# Interface mutations in a minibinder designed against SKA complex subunit 1

The target was SKA complex subunit 1 from Psittaciformes.

Target sequence: MKGHITCDQINVVINNLNRAMMAKYKVRDQAVGSMSTTDKTLYYKYLEQENKDTEGCYFIVEDDIKLFTGMKTDKRFRQILVILRHCRRLREIRSSGIIRYVIY

Starting binder sequence: NMSAAEIQKRALRVHAILKRGLKEKQLKEAEKEVNETLKEMNSKEAAAYLNIAIDIHEYFLNNTAKSKESKELLRKALKKLRKKLKVAEEANQ

Computed backbone of the complex, before any changes:
Amino acid sequence: MKGHITCDQINVVINNLNRAMMAKYKVRDQAVGSMSTTDKTLYYKYLEQENKDTEGCYFIVEDDIKLFTGMKTDKRFRQILVILRHCRRLREIRSSGIIRYVIY
Amino acid sequence: NMSAAEIQKRALRVHAILKRGLKEKQLKEAEKEVNETLKEMNSKEAAAYLNIAIDIHEYFLNNTAKSKESKELLRKALKKLRKKLKVAEEANQ
Repeated sequence: MKGHITCDQINVVINNLNRAMMAKYKVRDQAVGSMSTTDKTLYYKYLEQENKDTEGCYFIVEDDIKLFTGMKTDKRFRQILVILRHCRRLREIRSSGIIRYVIY
Repeated sequence: NMSAAEIQKRALRVHAILKRGLKEKQLKEAEKEVNETLKEMNSKEAAAYLNIAIDIHEYFLNNTAKSKESKELLRKALKKLRKKLKVAEEANQ
């Protein structure tokens, strides 16, 4: 674990966070009448995740990252999130037992 | 004459109710919302609305409800909604 996080690994995580964000909101911003069954399930899930703390924010959760990128959300991933938060590239919204990520 | 967007907006009120909880109180509140909304609609609008309301109840049944009580309340609500949908669809023919 120690001292083995490279800039390339950080950049891969940043790119995957952005890909997940874009893929989520492509579904969230659809009109319901045009959605497939799979997209409908995701759409209502995304609406359920929204609350007062998320107003005006684009956010993803860990499941979005797994779904849209296939990336493992292991110990190294979490260490990279700590780095991104410290560098102000990422903010966490923690409410209702869910951790939401806002990417800068 | 309500647009598709207006119908969806009204149906999302049901999502907001069920998001607060899946107990008898919320299921009764959702049923009241559906019944009041249907009074404002013709049969074509009602069918479109009911399809969305059913999708919402199915979502909560399959993804959020954890207790047997909540699941049974949702199944009963879905049965009623599907009957209303069938009536609305028959009136459209």

All structures and binding outcomes described here were predicted computationally, and none was measured.

## 1. Q8L/I56Y

Computed binding went down sharply with Q8L/I56Y. In the starting design, Gln8 on binder helix 1 lay against target Val32 and hydrogen-bonded to its backbone and to Tyr43, while Ile56 on helix 3 rested on target Tyr44. Leucine cannot form those bonds and tyrosine needs more room, so either mutation could explain why no reliable complex emerged.

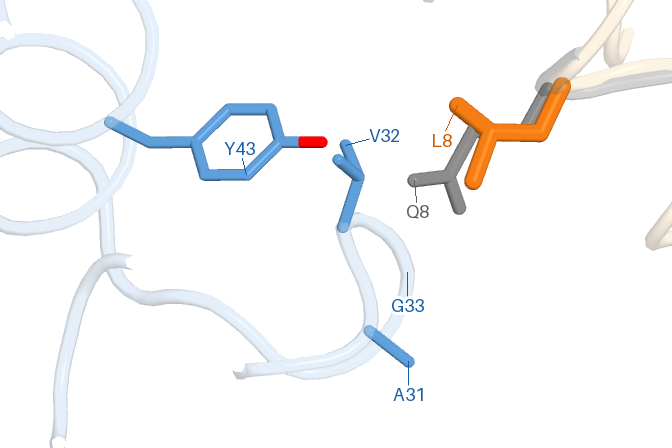
Q8L overlaid on the earlier pose near target Val32 and Tyr43, with the old side chain gray, the new one orange and target residues blue. Here and below, any dashes link polar atoms that lie close in one sampled model; a bond that most other predictions lack is treated as absent in the text.

## 2. D55G/Y59R

D55G/Y59R was predicted to destabilize the complex severely, leaving the binder's position uncertain. On helix 3, Asp55 had formed a salt bridge with target Lys40, and Tyr59 had covered target Thr41, Tyr44 and Lys45 while hydrogen-bonding to Glu48. The design gave up both a charge pair and an aromatic surface, and their costs could not be separated.

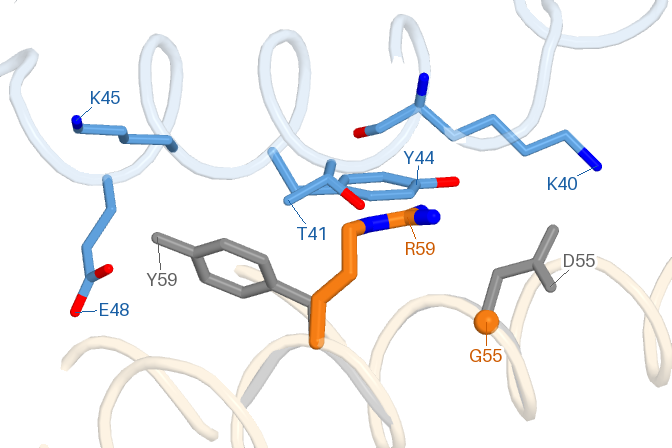
D55G/Y59R overlaid on the earlier pose, with target Lys40, Tyr44 and Glu48.

## 3. Q8H

With Q8H, computed binding went up, and this design became the incumbent. His8 lost the glutamine's hydrogen bonds but lay against both Val32 and Tyr43 of the target. A flat ring may suit this partly aromatic patch better than a flexible amide.

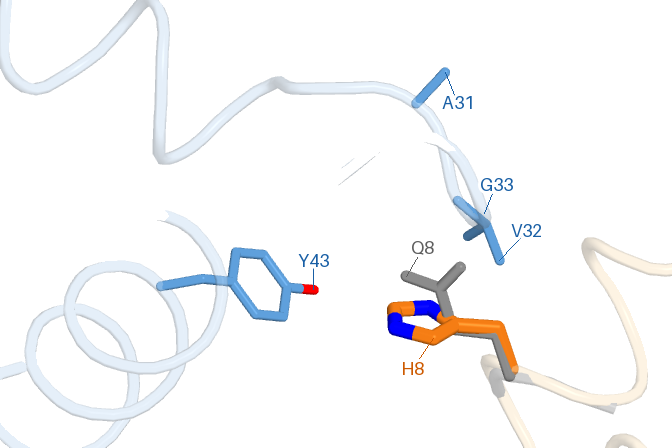
Q8H beside target Val32 and Tyr43.

## 4. A4Y/Y59V

A4Y/Y59V sent computed binding steeply down, with no dependable binding mode. Ala4 on helix 1 had only grazed target Val32, and tyrosine may have crowded it. Valine at binder position 59, meanwhile, could offer neither the ring that had met target Tyr44 nor the hydroxyl that had reached Glu48.

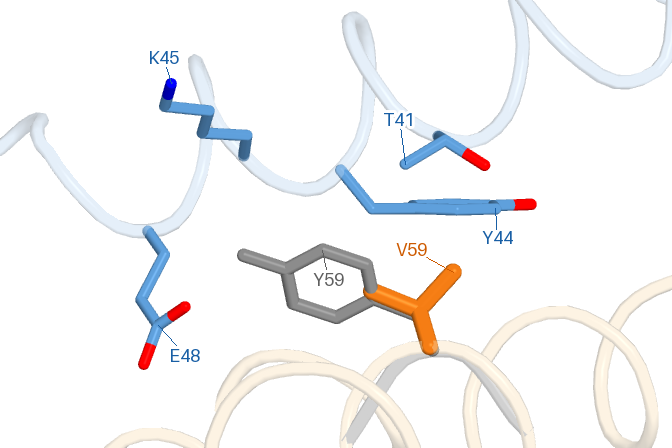
Y59V overlaid on the earlier pose, with target Thr41, Tyr44, Lys45 and Glu48.

## 5. F60G

F60G alone was predicted to destabilize the complex greatly, and the binder could no longer be placed with confidence. Phe60 on helix 3 had leaned on target Glu48. Glycine removes that contact, but it also weakens helices, so the damage may have extended to the binder's own fold.

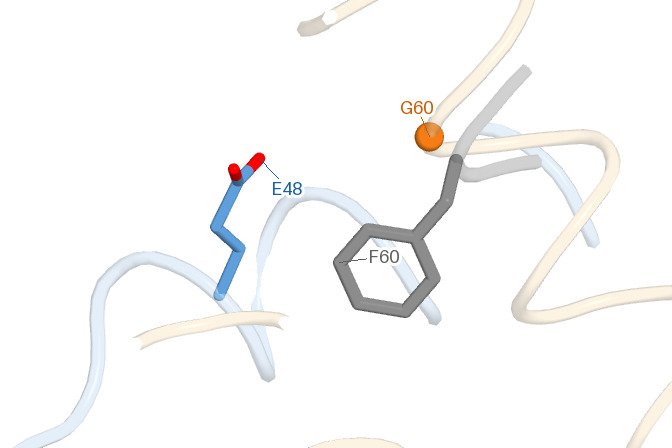
F60G beside target Glu48.

## 6. I56H

Computed binding was essentially unchanged by I56H, and the mutation was not retained. His56 kept the isoleucine's contact with target Tyr44 and also touched and hydrogen-bonded to Tyr43. The binder shifted, bringing its Asp55 against target Val32 and into hydrogen bonds with Tyr44. However, binder His8 left Val32 and His15 left Tyr44, so gains and losses apparently cancelled.

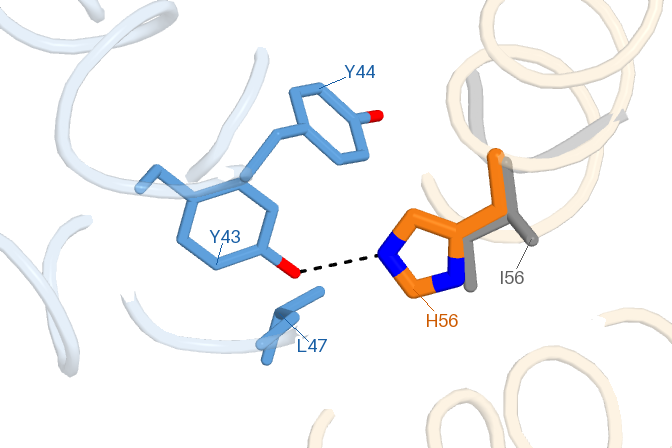
I56H near target Tyr43, Tyr44 and Leu47, with the old binder overlaid on the new pose.

## 7. H15L/I56S

A large drop in computed binding followed H15L/I56S, which yielded no convincing complex. His15 on helix 1 had contacted target Tyr44, Leu47 and Glu48 and hydrogen-bonded to the Tyr44 backbone. Replacing that ring while also shrinking binder Ile56 probably left Tyr44 poorly covered.

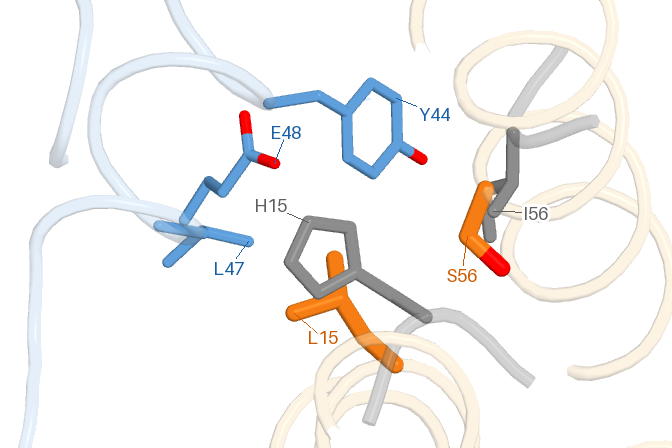
H15L/I56S with target Tyr44, Leu47 and Glu48.

## 8. A4I/T64S

A4I/T64S was predicted to destabilize the complex. Binder Ile4, like alanine, merely brushed target Val32. On helix 3, Ser64 preserved the threonine's hydrogen bond to target Glu48 but no longer nestled against it. The missing methyl group may have mattered, although neither mutation was tested alone.

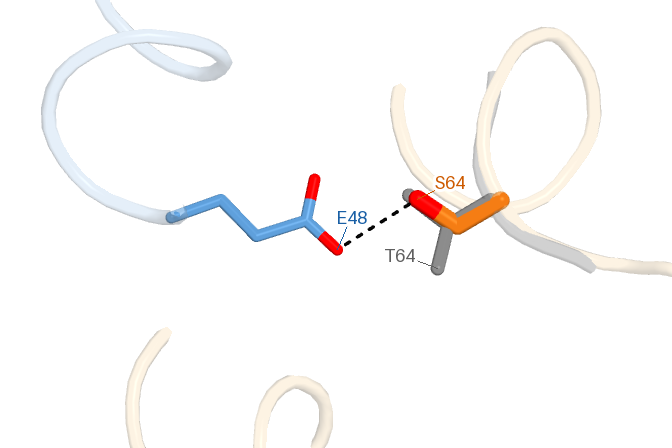
T64S beside target Glu48.

## 9. L12I

L12I left computed binding about level and was set aside. Leu12 on helix 1 had sat against target Leu47, whereas isoleucine made only glancing contacts with Tyr43, Tyr44 and Leu47. Binder Phe60 also lost touch with target Glu48. An aliphatic side chain of equal size was apparently tolerated despite the looser fit.

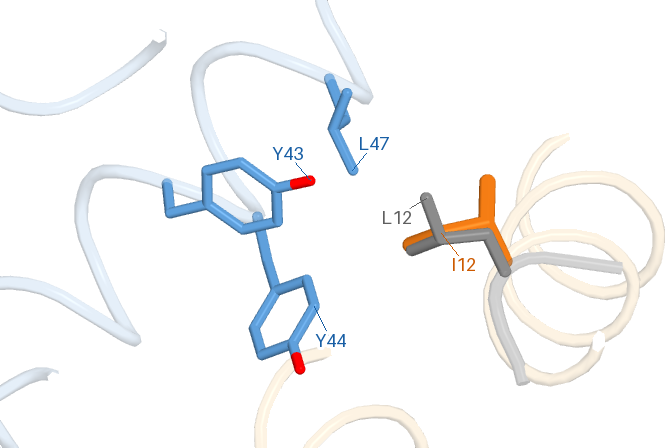
L12I among target Tyr43, Tyr44 and Leu47.

## 10. L12F/F60Y

Under L12F/F60Y, computed binding went far down and no trustworthy pose was found. Both mutations enlarged binder side chains, one facing target Leu47 and the other Glu48. Phenylalanine may have been too bulky at position 12, or the added hydroxyl may not have fitted at position 60.

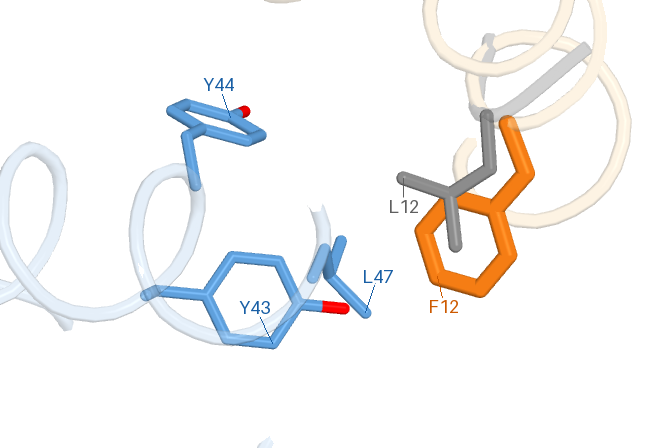
L12F overlaid on the earlier pose, with target Tyr43, Tyr44 and Leu47.

## 11. K19R/N63A

The K19R/N63A design was predicted to destabilize the complex strongly, and its docking was unresolved. Lys19 on helix 1 had run along target Glu48 and hydrogen-bonded to the backbone of Glu50, in a loop. Arginine keeps the charge, but its broad tip may not fit there. Binder Asn63 had only skimmed target Thr41, though its loss could also have contributed.

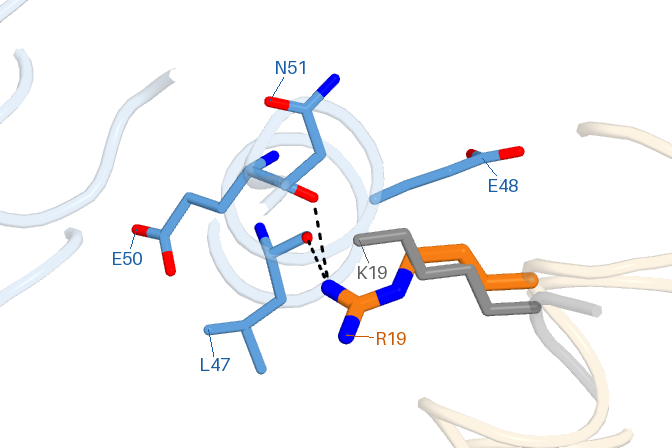
K19R near target Glu48 and Glu50.

## 12. L12V

L12V brought computed binding down a long way. The shorter Val12 scarcely reached target Leu47, and binder Phe60 lost its contact with target Glu48. Isoleucine had loosened the same contacts without penalty, so they did not fully explain the result. Valine may simply have left too much space unfilled.

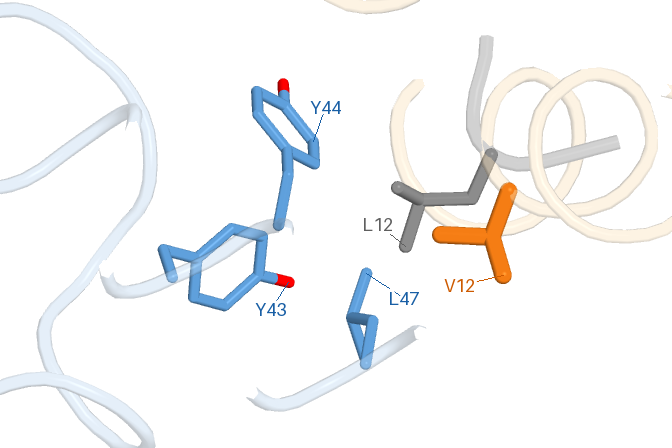
L12V among target Tyr43, Tyr44 and Leu47.

## 13. T64Y

Marked destabilization of the complex was predicted for T64Y, which had no well-defined binding position. Binder Thr64 had both touched and hydrogen-bonded to target Glu48. Tyrosine carries its hydroxyl much farther from the backbone, and its ring probably could not be accommodated.

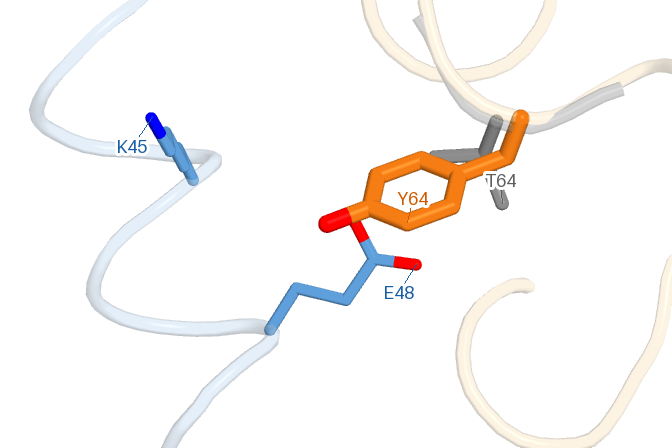
T64Y overlaid on the earlier pose, with target Lys45 and Glu48.

## 14. H15F/I56H

Computed binding went up with H15F/I56H, which became the new incumbent. Binder Phe15 lay against target Tyr44 and Leu47, giving up the histidine's backbone hydrogen bond and Glu48 contact. His56 touched target Tyr44 and hydrogen-bonded to Tyr43. As the pose shifted, binder Asp55 gained contact with target Val32 and hydrogen bonds to Tyr44, and rested less closely on Lys40 while keeping the salt bridge. Binder His8 parted from target Val32, and Tyr59 from Thr41.

I56H alone had caused a similar shift without benefit, but His15 had then lost Tyr44. The gain therefore probably came from the more hydrophobic Phe15 holding that contact, at least in the presence of His56.

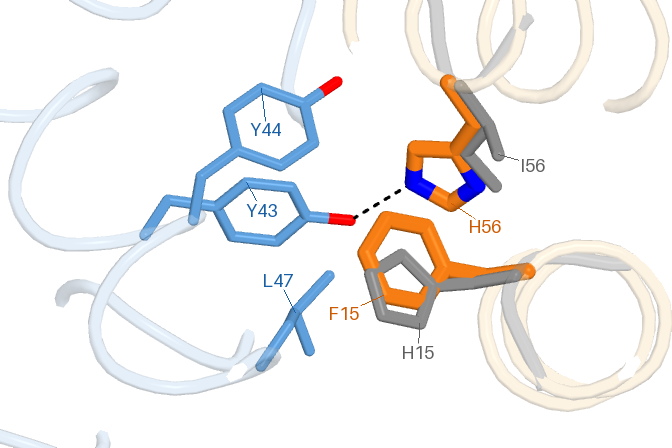
H15F/I56H near target Tyr43, Tyr44 and Leu47, with the old binder overlaid on the new pose.

## 15. I52V/D55N

Relative to the new incumbent, I52V/D55N was predicted to destabilize the complex. Val52 on helix 3 reached target Val32, where isoleucine had made no lasting contact. Binder Asn55, however, exchanged the salt bridge with target Lys40 for a hydrogen bond and lost its side-chain bond to Tyr44. Removal of the charge was the likelier cause, though it was not isolated.

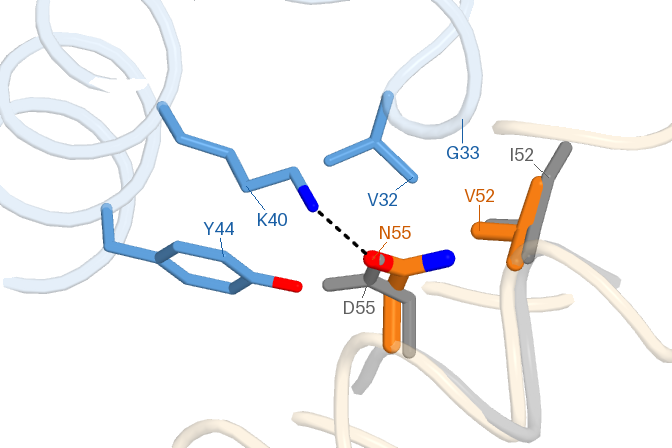
I52V/D55N with target Val32, Lys40 and Tyr44.

## 16. L12I/E24K

L12I/E24K was predicted to stabilize the complex, and both mutations were kept. Binder Ile12 now sat against target Leu47, as leucine had, while position 24 on helix 2 made no persistent target contact as either glutamate or lysine. These contacts did not explain the gain. L12I had been neutral earlier, so the cause could have been the shifted pose, the charge reversal or both.

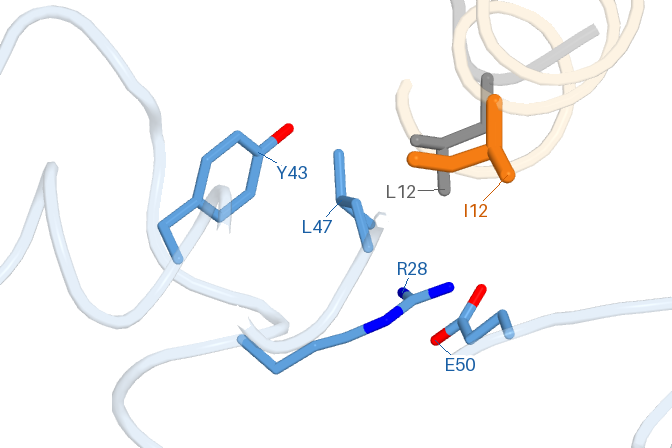
L12I with target Arg28, Tyr43, Leu47 and Glu50.

## What the predictions favored

The best design carried Q8H/L12I/H15F/E24K/I56H. Its computed binding was far above that of the starting design, and its interface was modelled with confidence.

Final binder sequence: NMSAAEIHKRAIRVFAILKRGLKKKQLKEAEKEVNETLKEMNSKEAAAYLNIAIDHHEYFLNNTAKSKESKELLRKALKKLRKKLKVAEEANQ

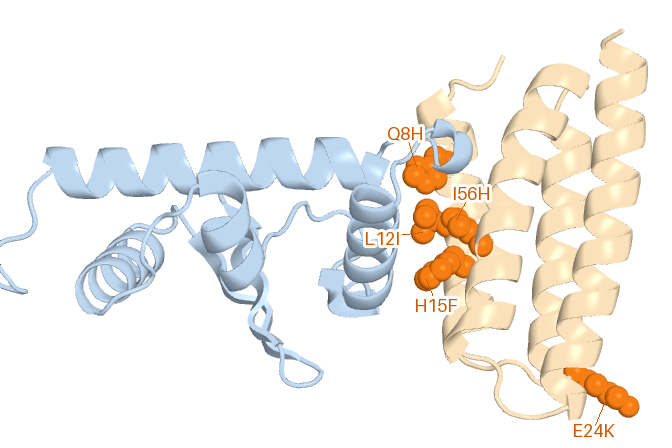
The final complex, with the target pale blue, the binder pale orange and side chains that differ from the start as orange spheres.

The predictions favored covering the target's helical patch of Tyr43, Tyr44 and Leu47 from binder helices 1 and 3. Histidines at binder positions 8 and 56 suited Tyr43, each ultimately supplying both ring contact and a hydrogen bond, with His8 also touching target Asp29. Position 15 favored phenylalanine against Tyr44 and Leu47 when paired with His56, and position 12 needed an aliphatic side chain the size of leucine or isoleucine.

Around this patch, the favored designs kept binder Asp55 paired with target Lys40, Tyr59 spanning target Tyr44 and Glu48, and Lys19 bonded to the backbone of target Glu48 and Glu50. Support for these residues was less direct, since each was replaced only alongside another mutation. The clearest changes to avoid, each predicted to be very costly on its own, were valine at binder position 12, glycine in place of Phe60 and a bulky tyrosine in place of Thr64.